# An antibody Fv at the surface of a PilZ domain-containing protein

The starting design is an antibody Fv modelled against a PilZ domain-containing protein from an uncultured Oscillibacter species. Structures and outcomes alike are computer predictions, with nothing measured in the laboratory.

Target: MQMKERRKHSRITVNERAWIYHFEESASPSNLEDCLIVDISESGACIQCATCHQEGQPIAFTCQEIMENGLRPVVGVVMWSRRHAEGCWRHGIQFLGLSTQMLRRIQDQVIRAAGKGPGPDGK

Starting design: VH: QVQLKESGPGLVAPSQSLSITCTVSGFSLTSSIVHWVRQPPGKGLEWLGVIFIGGITRYNSALMSRVSISKDNSKSQVFLKMKSLQTDDTAMYYCARDEGYNLDDDSGMDYWGQGTSVTVSS VL: QAVVTQESALTTSPGETVTLTCRSSTGINPELSYFNWVQEKPDHLFTGLIGGDSNRFPGVPARFSGSLIGDKAALTITGAQTEDEAIYFCALVQITYVVFGGGTKLTVL

Here is the predicted structure of the unmutated complex.
Amino acid sequence: MQMKERRKHSRITVNERAWIYHFEESASPSNLEDCLIVDISESGACIQCATCHQEGQPIAFTCQEIMENGLRPVVGVVMWSRRHAEGCWRHGIQFLGLSTQMLRRIQDQVIRAAGKGPGPDGK
Amino acid sequence: QVQLKESGPGLVAPSQSLSITCTVSGFSLTSSIVHWVRQPPGKGLEWLGVIFIGGITRYNSALMSRVSISKDNSKSQVFLKMKSLQTDDTAMYYCARDEGYNLDDDSGMDYWGQGTSVTVSS
Amino acid sequence: QAVVTQESALTTSPGETVTLTCRSSTGINPELSYFNWVQEKPDHLFTGLIGGDSNRFPGVPARFSGSLIGDKAALTITGAQTEDEAIYFCALVQITYVVFGGGTKLTVL
């Protein structure tokens, strides 16, 4: 039913390429689904992809900056799913299992990868 | 000092419900995860479920229809509820802390409570 | 559903190096899962030893080390002491759920 309630955390639009992991009992190679991190905050992200991920399901994703720093995928739960366009779904993700310190590390990594931040205009 | 202490009913009749409270000190439930685990007499450990920092819960799939975990951050308490108990639910019940996984230095259940004994008997 | 398997019992002597093993019945995705180790001493005293395959928790003696090769985890005690006599459980953590092994009873004679 519910879109994630009104945002309580600063969200930064990043539009950064990422990859979603599929959970498999016997997977030897990783299965990855292309996605876009639309925005990110300390506690969550909006993830856009072709597949509709169901509310309540766990989801794990990574991006180039996370992989290059040797970090494991970010894990969260789908809080809402919404069709954005034909063949295009957006998902509100709440991060799981991470300390506040680690959540900030992820946010900083993704923001840095996107070249975004509260920097001066026109620099 | 990190401490966890379980408090439960001891003896429960079959088909009744179980409520156990885990009271924690030395850390905050706003920064840590708590697992529930049980150990039947003479047997190994069975994971029951977890409550994450933000309050989302996940459960052992074999038990999820009967198990509920909740918490009250301000009281430093985590609650386990199970319904429709049977004699094979007799076990020691534990809560255990997990600081949440670190992306490059994963966590796990580091501190455990003493456990509380629950016997399901008519 | 994964089954996590450990030796039921091992015996060692003070000063010896002993290795306990743990493996999943099914393949695992190492990017999304890891093994933990927990010690049970008499009177139901549980203490975490190793998180994230190899990370020793604070206060755990340096003689304990964890490792993972493929889907097989190992707990090595280098220079076992009589106080290390205990039951050791491994746990496979797969993001949002946990599966324990059956436990290994270690005897130090």

Residues marked HC or LC belong to the binder's heavy or light chain, and unmarked residues to the target. Numbering is sequential along each chain.

HC F52 and HC I56 rest on target L96, while LC L32 and LC I95 cover a patch formed by Y21, F23, P73 and V75. Nearby, LC E31 hydrogen-bonds to Y21, and R72 lies against LC Y34 and forms a salt bridge with LC D53. Each mutant is compared with the parent, the best design so far.

## HC F52→M + LC G27→A + LC Y34→F + LC I95→G

HC F52 touches L96, LC G27 grazes E25 and S26, LC Y34 meets R72, and LC I95 covers F23 and V75. Predicted affinity falls sharply, and no reliable pose emerges. Glycine may leave a hydrophobic gap, though any of the swaps could contribute.

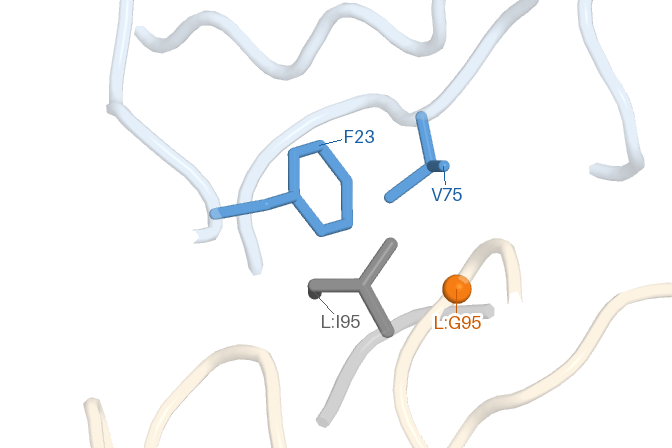
LC I95→G beside F23 and V75, with the old side chain gray, the new residue orange and target residues blue. In every panel, a dashed line is a polar contact in that particular model; the text counts only contacts that most of the models share.

## HC Y101→F + LC E31→D + LC L32→G + LC Y34→N

HC Y101 rests on V75, while the light-chain residues collectively engage Y21, F23, R72 and P73. The mutant is predicted to diminish binding greatly. It cannot be placed with confidence, perhaps because shortening several CDR-L1 side chains removes too much contact surface.

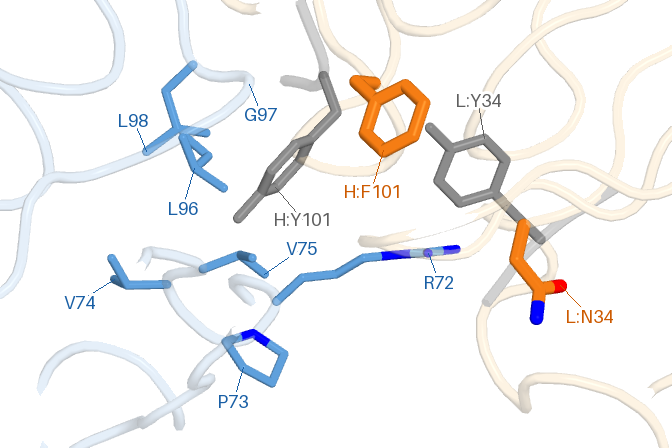
HC Y101→F + LC Y34→N laid onto the parent's pose, near target R72, V75 and L96.

## HC D106→S + LC G27→L + LC L32→F + LC Y34→N

HC D106 has no stable partner and LC G27 only skims the target, whereas LC L32 covers Y21, F23 and P73, and LC Y34 meets R72. Predicted affinity falls. In a shifted pose, LC F32 contacts Y21, A60, P73 and V75, but LC N34 disengages and the LC D53 salt bridge disappears. Releasing R72 is a plausible cause.

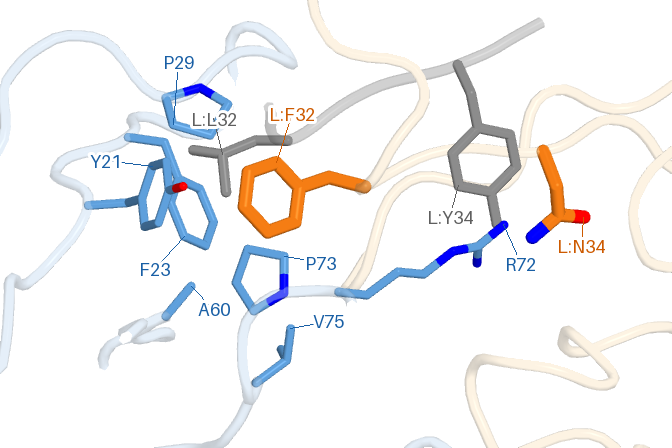
LC L32→F + LC Y34→N with target Y21, F23, R72 and P73.

## HC R58→M + HC N102→D + LC T96→I

HC R58 hydrogen-bonds to the G56 backbone, HC N102 lacks a steady contact, and LC T96 brushes P58 and L96. These swaps are predicted to boost binding, and the mutant replaces the starting design as parent. HC M58 lies on V77, HC D102 grazes M102, LC I96 adds a light touch on V75, and LC Y97 gains P58. Added nonpolar contact may outweigh the lost hydrogen bond.

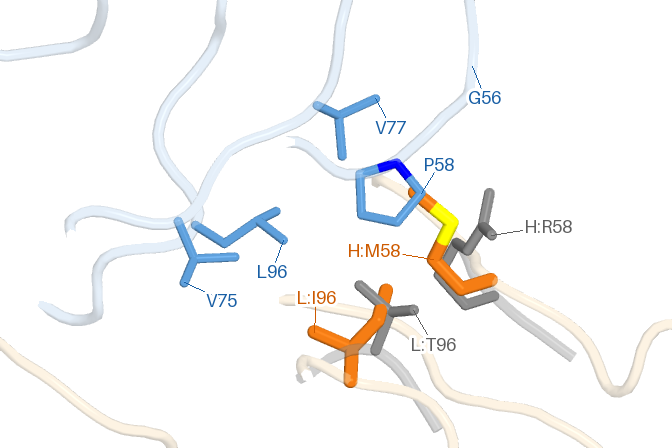
HC R58→M + LC T96→I among target G56, P58, V75, V77 and L96.

## HC Y101→I + HC L103→V + HC D105→L + LC E31→D

HC Y101 skims V75 and L96 through L98, HC L103 meets L71 and R105, HC D105 is unengaged, and LC E31 bonds to Y21. Predicted affinity is essentially unchanged, so the parent stays. LC D31 preserves the bond, HC I101 grazes L98, and HC V103 hydrogen-bonds through its backbone to R72. Small gains and losses may cancel.

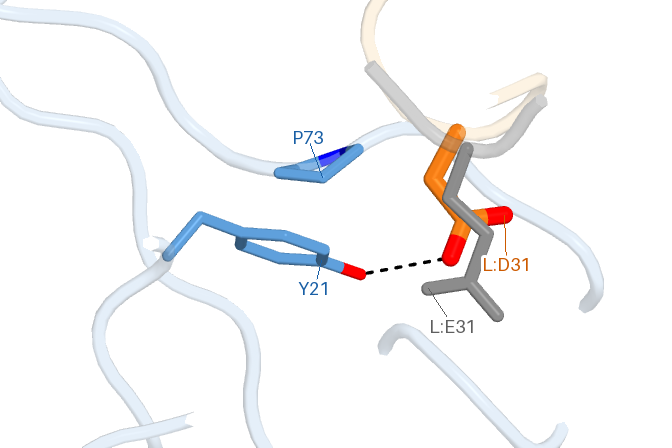
LC E31→D beside target Y21 and P73.

## HC I53→D + HC G54→N

HC I53 just reaches L98, and HC G54 has no lasting contact. Predicted binding holds level, and the parent is retained. HC D53 has no steady partner and HC N54 only brushes Q94 and F95, suggesting an exchange of marginal contacts.

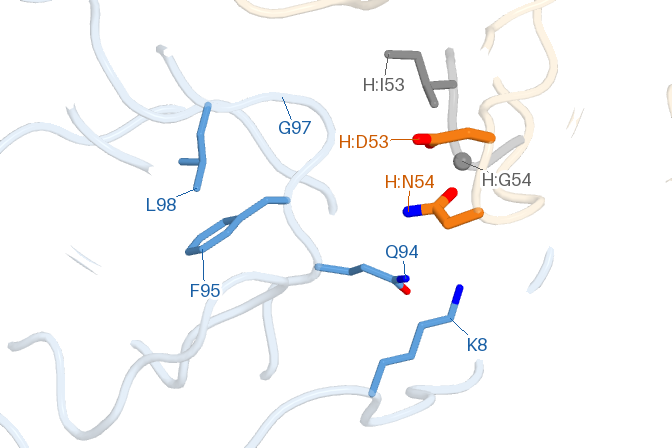
HC I53→D + HC G54→N near target Q94, F95 and L98.

## HC I53→D + HC G54→N + HC G100→L + LC Q94→Y

The same pair returns with swaps at HC G100, which grazes L98, and LC Q94, which grazes E25. Predicted affinity rises sharply, and all four swaps enter the parent.

HC L100 lies along G97, L98 and S99, and LC Y94 rests on F23. HC Y101 gains M102, HC D102 hydrogen-bonds to S99, and HC I56 trades Q94 for M79. Because the pair alone is neutral, the gain probably involves the leucine, the tyrosine or both filling underused space.

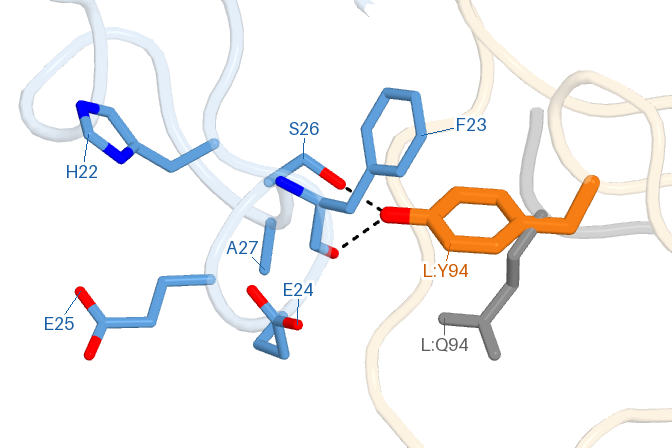
LC Q94→Y beside target F23, E24 and E25.

## HC I56→V + LC Y97→E

HC I56 spans V77, M79 and L96, and LC Y97 leans on P58. The mutant is predicted to diminish binding and is set aside. HC V56 retains only L96, LC E97 disengages, and HC Y101 loses M102 and a bond to S99. New contacts elsewhere apparently cannot replace the lost packing.

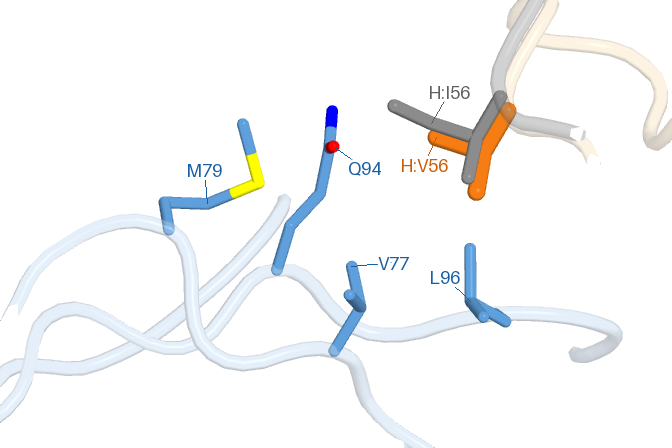
HC I56→V with target V77, M79, Q94 and L96.

## HC L103→Y + LC G27→R

HC L103 contacts L71, M102 and R105, while LC G27 skims A27. Predicted affinity stays about the same, leaving the parent in place. HC Y103 keeps both helix contacts but loses L71, and LC R27 settles against A27. Both sites seem to accept bulk without net benefit.

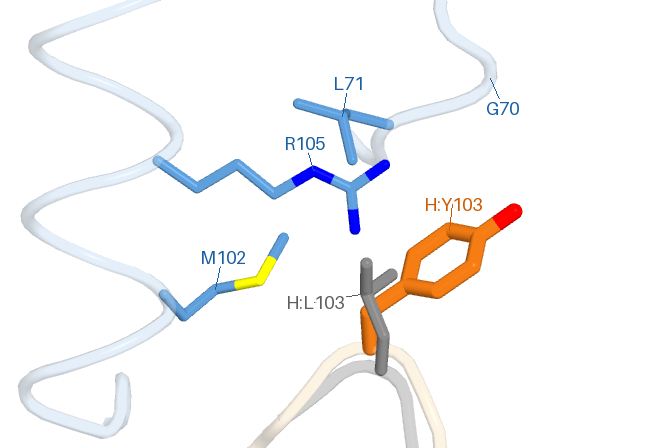
HC L103→Y near target L71, M102 and R105.

## HC F52→L + HC I56→H + HC Y101→W

HC F52 covers L96 and G97, HC I56 spans V77, M79 and L96, and HC Y101 pairs its backbone with G97 and S99. Predicted affinity falls steeply. The pose moves, leaving HC L52 on L96, HC H56 on M79 and HC W101 with glancing contacts. HC L100 and HC D102 also release S99, so displacement of CDR-H3 may explain the loss.

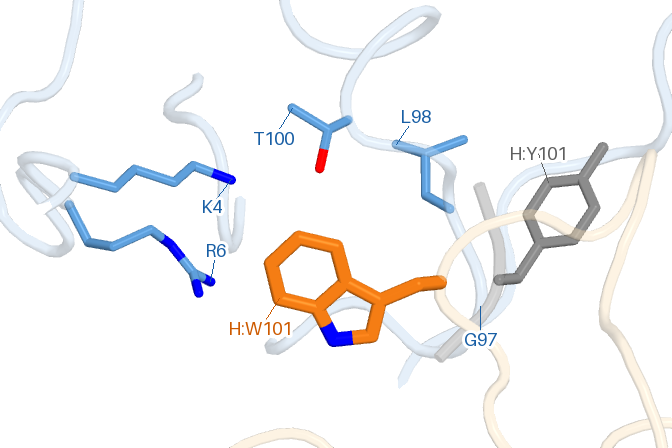
HC Y101→W near target G97, L98 and T100, with the parent laid onto the new pose.

## HC F52→H + LC I28→M + LC E31→D + LC I95→Q

HC F52 covers L96 and G97, LC I28 is unengaged, LC E31 meets Y21 and P73, and LC I95 covers F23 and V75. A large fall in predicted affinity follows, without a dependable pose. LC E31→D is tolerated in an earlier mutant, so a likelier cause is placing polar groups against hydrophobic patches.

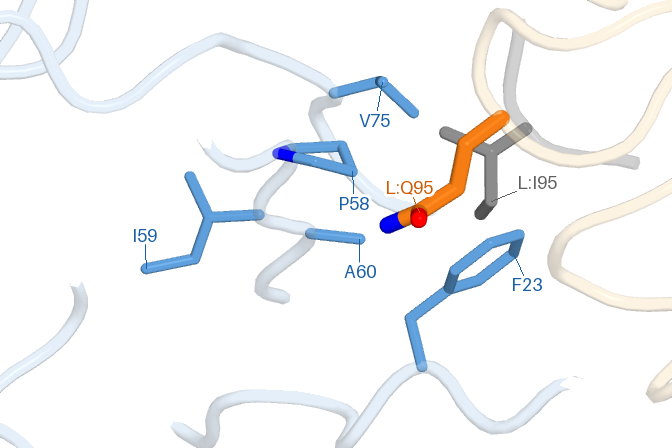
LC I95→Q among target F23, P58 and V75.

## HC I33→S + HC I56→S + HC D102→Q + LC S33→E

HC I33 brushes G97 and LC S33 brushes R72, while HC I56 covers V77, M79 and L96 and HC D102 bonds to S99. Together the swaps are predicted to diminish binding severely. HC S56 bonds to Q94, LC E33 meets A27, and HC D106 forms a salt bridge with R72, but HC Q102 only grazes M102. These additions seem poor compensation for lost hydrophobic cover and bonds to S99.

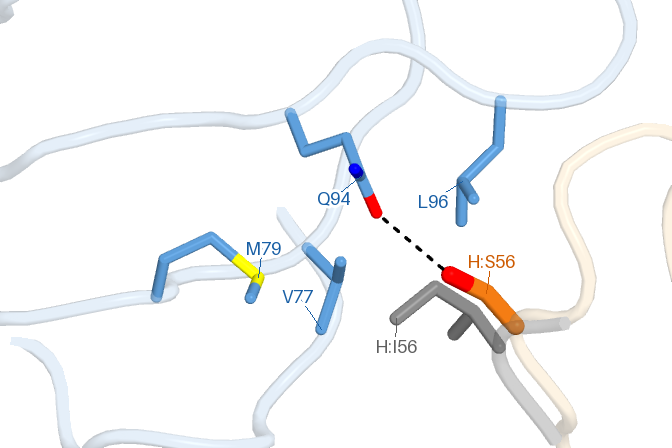
HC I56→S with target V77, M79, Q94 and L96.

## HC I33→V + HC F52→V + LC Y34→R + LC I95→G

HC I33 skims G97, HC F52 covers L96 and G97, LC Y34 meets R72, and LC I95 contacts F23 and V75. Predicted affinity falls far below the parent's. The Fv shifts, HC V52 and HC L100 lose their packing, and LC G95 scarcely reaches V75. LC R34 sits near the likewise positive R72, so repulsion may compound the damage.

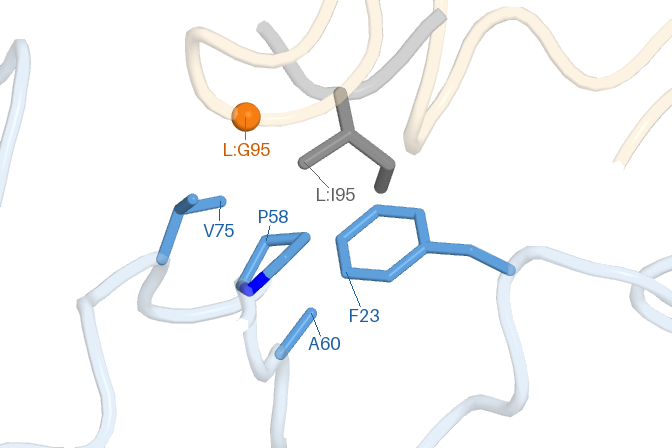
LC I95→G near target F23, P58, A60 and V75.

## HC N54→R + HC I56→P + HC L100→D + HC Y101→F

HC N54 brushes Q94 through L96, HC I56 covers V77, M79 and L96, and HC L100 and HC Y101 hold G97 through S99. The combination is predicted to diminish binding greatly. HC P56 still meets V77 and L96, but HC D100 makes only faint contact, HC F101 disengages, and HC D102 releases S99. The cost of burying a charge in place of leucine may help unseat the loop.

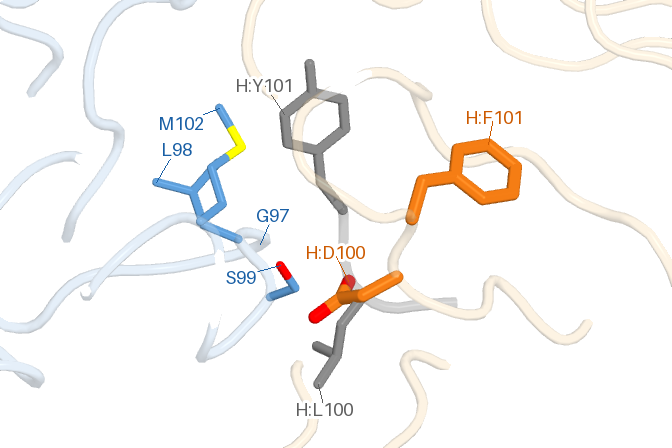
HC L100→D + HC Y101→F beside target G97, L98, S99 and M102.

## HC M58→Y + LC N29→D

HC M58 rests on V77, and LC N29 lightly touches Y21 and A27. Predicted affinity rises, and both swaps are kept. HC Y58 lies on P58 and restores a hydrogen bond to the G56 backbone. LC D29 pairs with the A27 backbone, touches P29 and bonds to S30. HC Y101 and LC T26 also gain bonds to the target backbone, although HC I56 loses M79 and LC Y97 loses P58. The richer hydrogen bonding probably helps, but neither swap is tested alone.

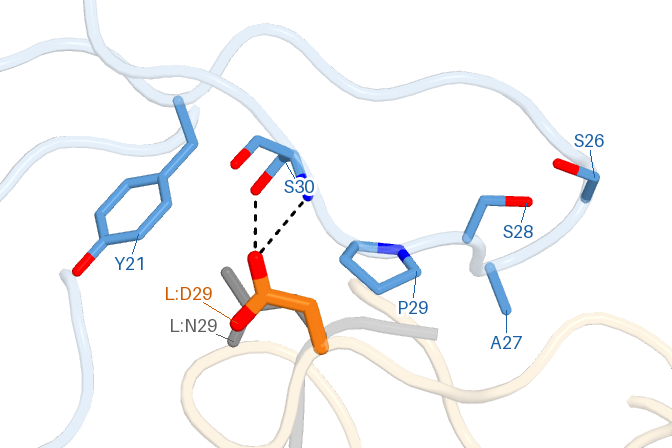
LC N29→D beside target A27, P29 and S30.

## The resulting design and what the target favors

This last mutant is the best overall, with predicted affinity far above that of the start. It carries HC I53→D + HC G54→N + HC R58→Y + HC G100→L + HC N102→D + LC N29→D + LC Q94→Y + LC T96→I.

Final design: VH: QVQLKESGPGLVAPSQSLSITCTVSGFSLTSSIVHWVRQPPGKGLEWLGVIFDNGITYYNSALMSRVSISKDNSKSQVFLKMKSLQTDDTAMYYCARDELYDLDDDSGMDYWGQGTSVTVSS VL: QAVVTQESALTTSPGETVTLTCRSSTGIDPELSYFNWVQEKPDHLFTGLIGGDSNRFPGVPARFSGSLIGDKAALTITGAQTEDEAIYFCALVYIIYVVFGGGTKLTVL

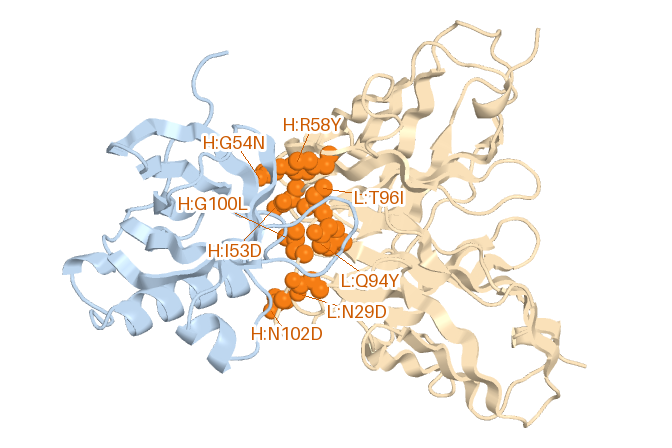
The final complex, with the target pale blue, the binder pale orange and side chains that differ from the start as orange spheres.

The predictions favor a hydrophobic core: aromatic HC F52 over L96, branched HC I56 over V77 and L96, and LC I95 over F23 and V75. Every mutant altering these positions loses predicted affinity, although none isolates a single swap.

Around that core, the favored combinations place leucine at HC 100, tyrosine at HC 101 and aspartate at HC 102 along G97 through S99. They also put tyrosines at HC 58 and LC 94 against P58 and F23, aspartate at LC 29 beside S30, an acidic side chain at LC 31 beside Y21, and tyrosine at LC 34 against R72. HC 53, HC 54 and HC 103 appear more permissive.

The predictions argue against small or polar residues in the core, negative charge at HC 100 and positive charge facing R72. New hydrogen bonds appear most useful when the hydrophobic core stays in place.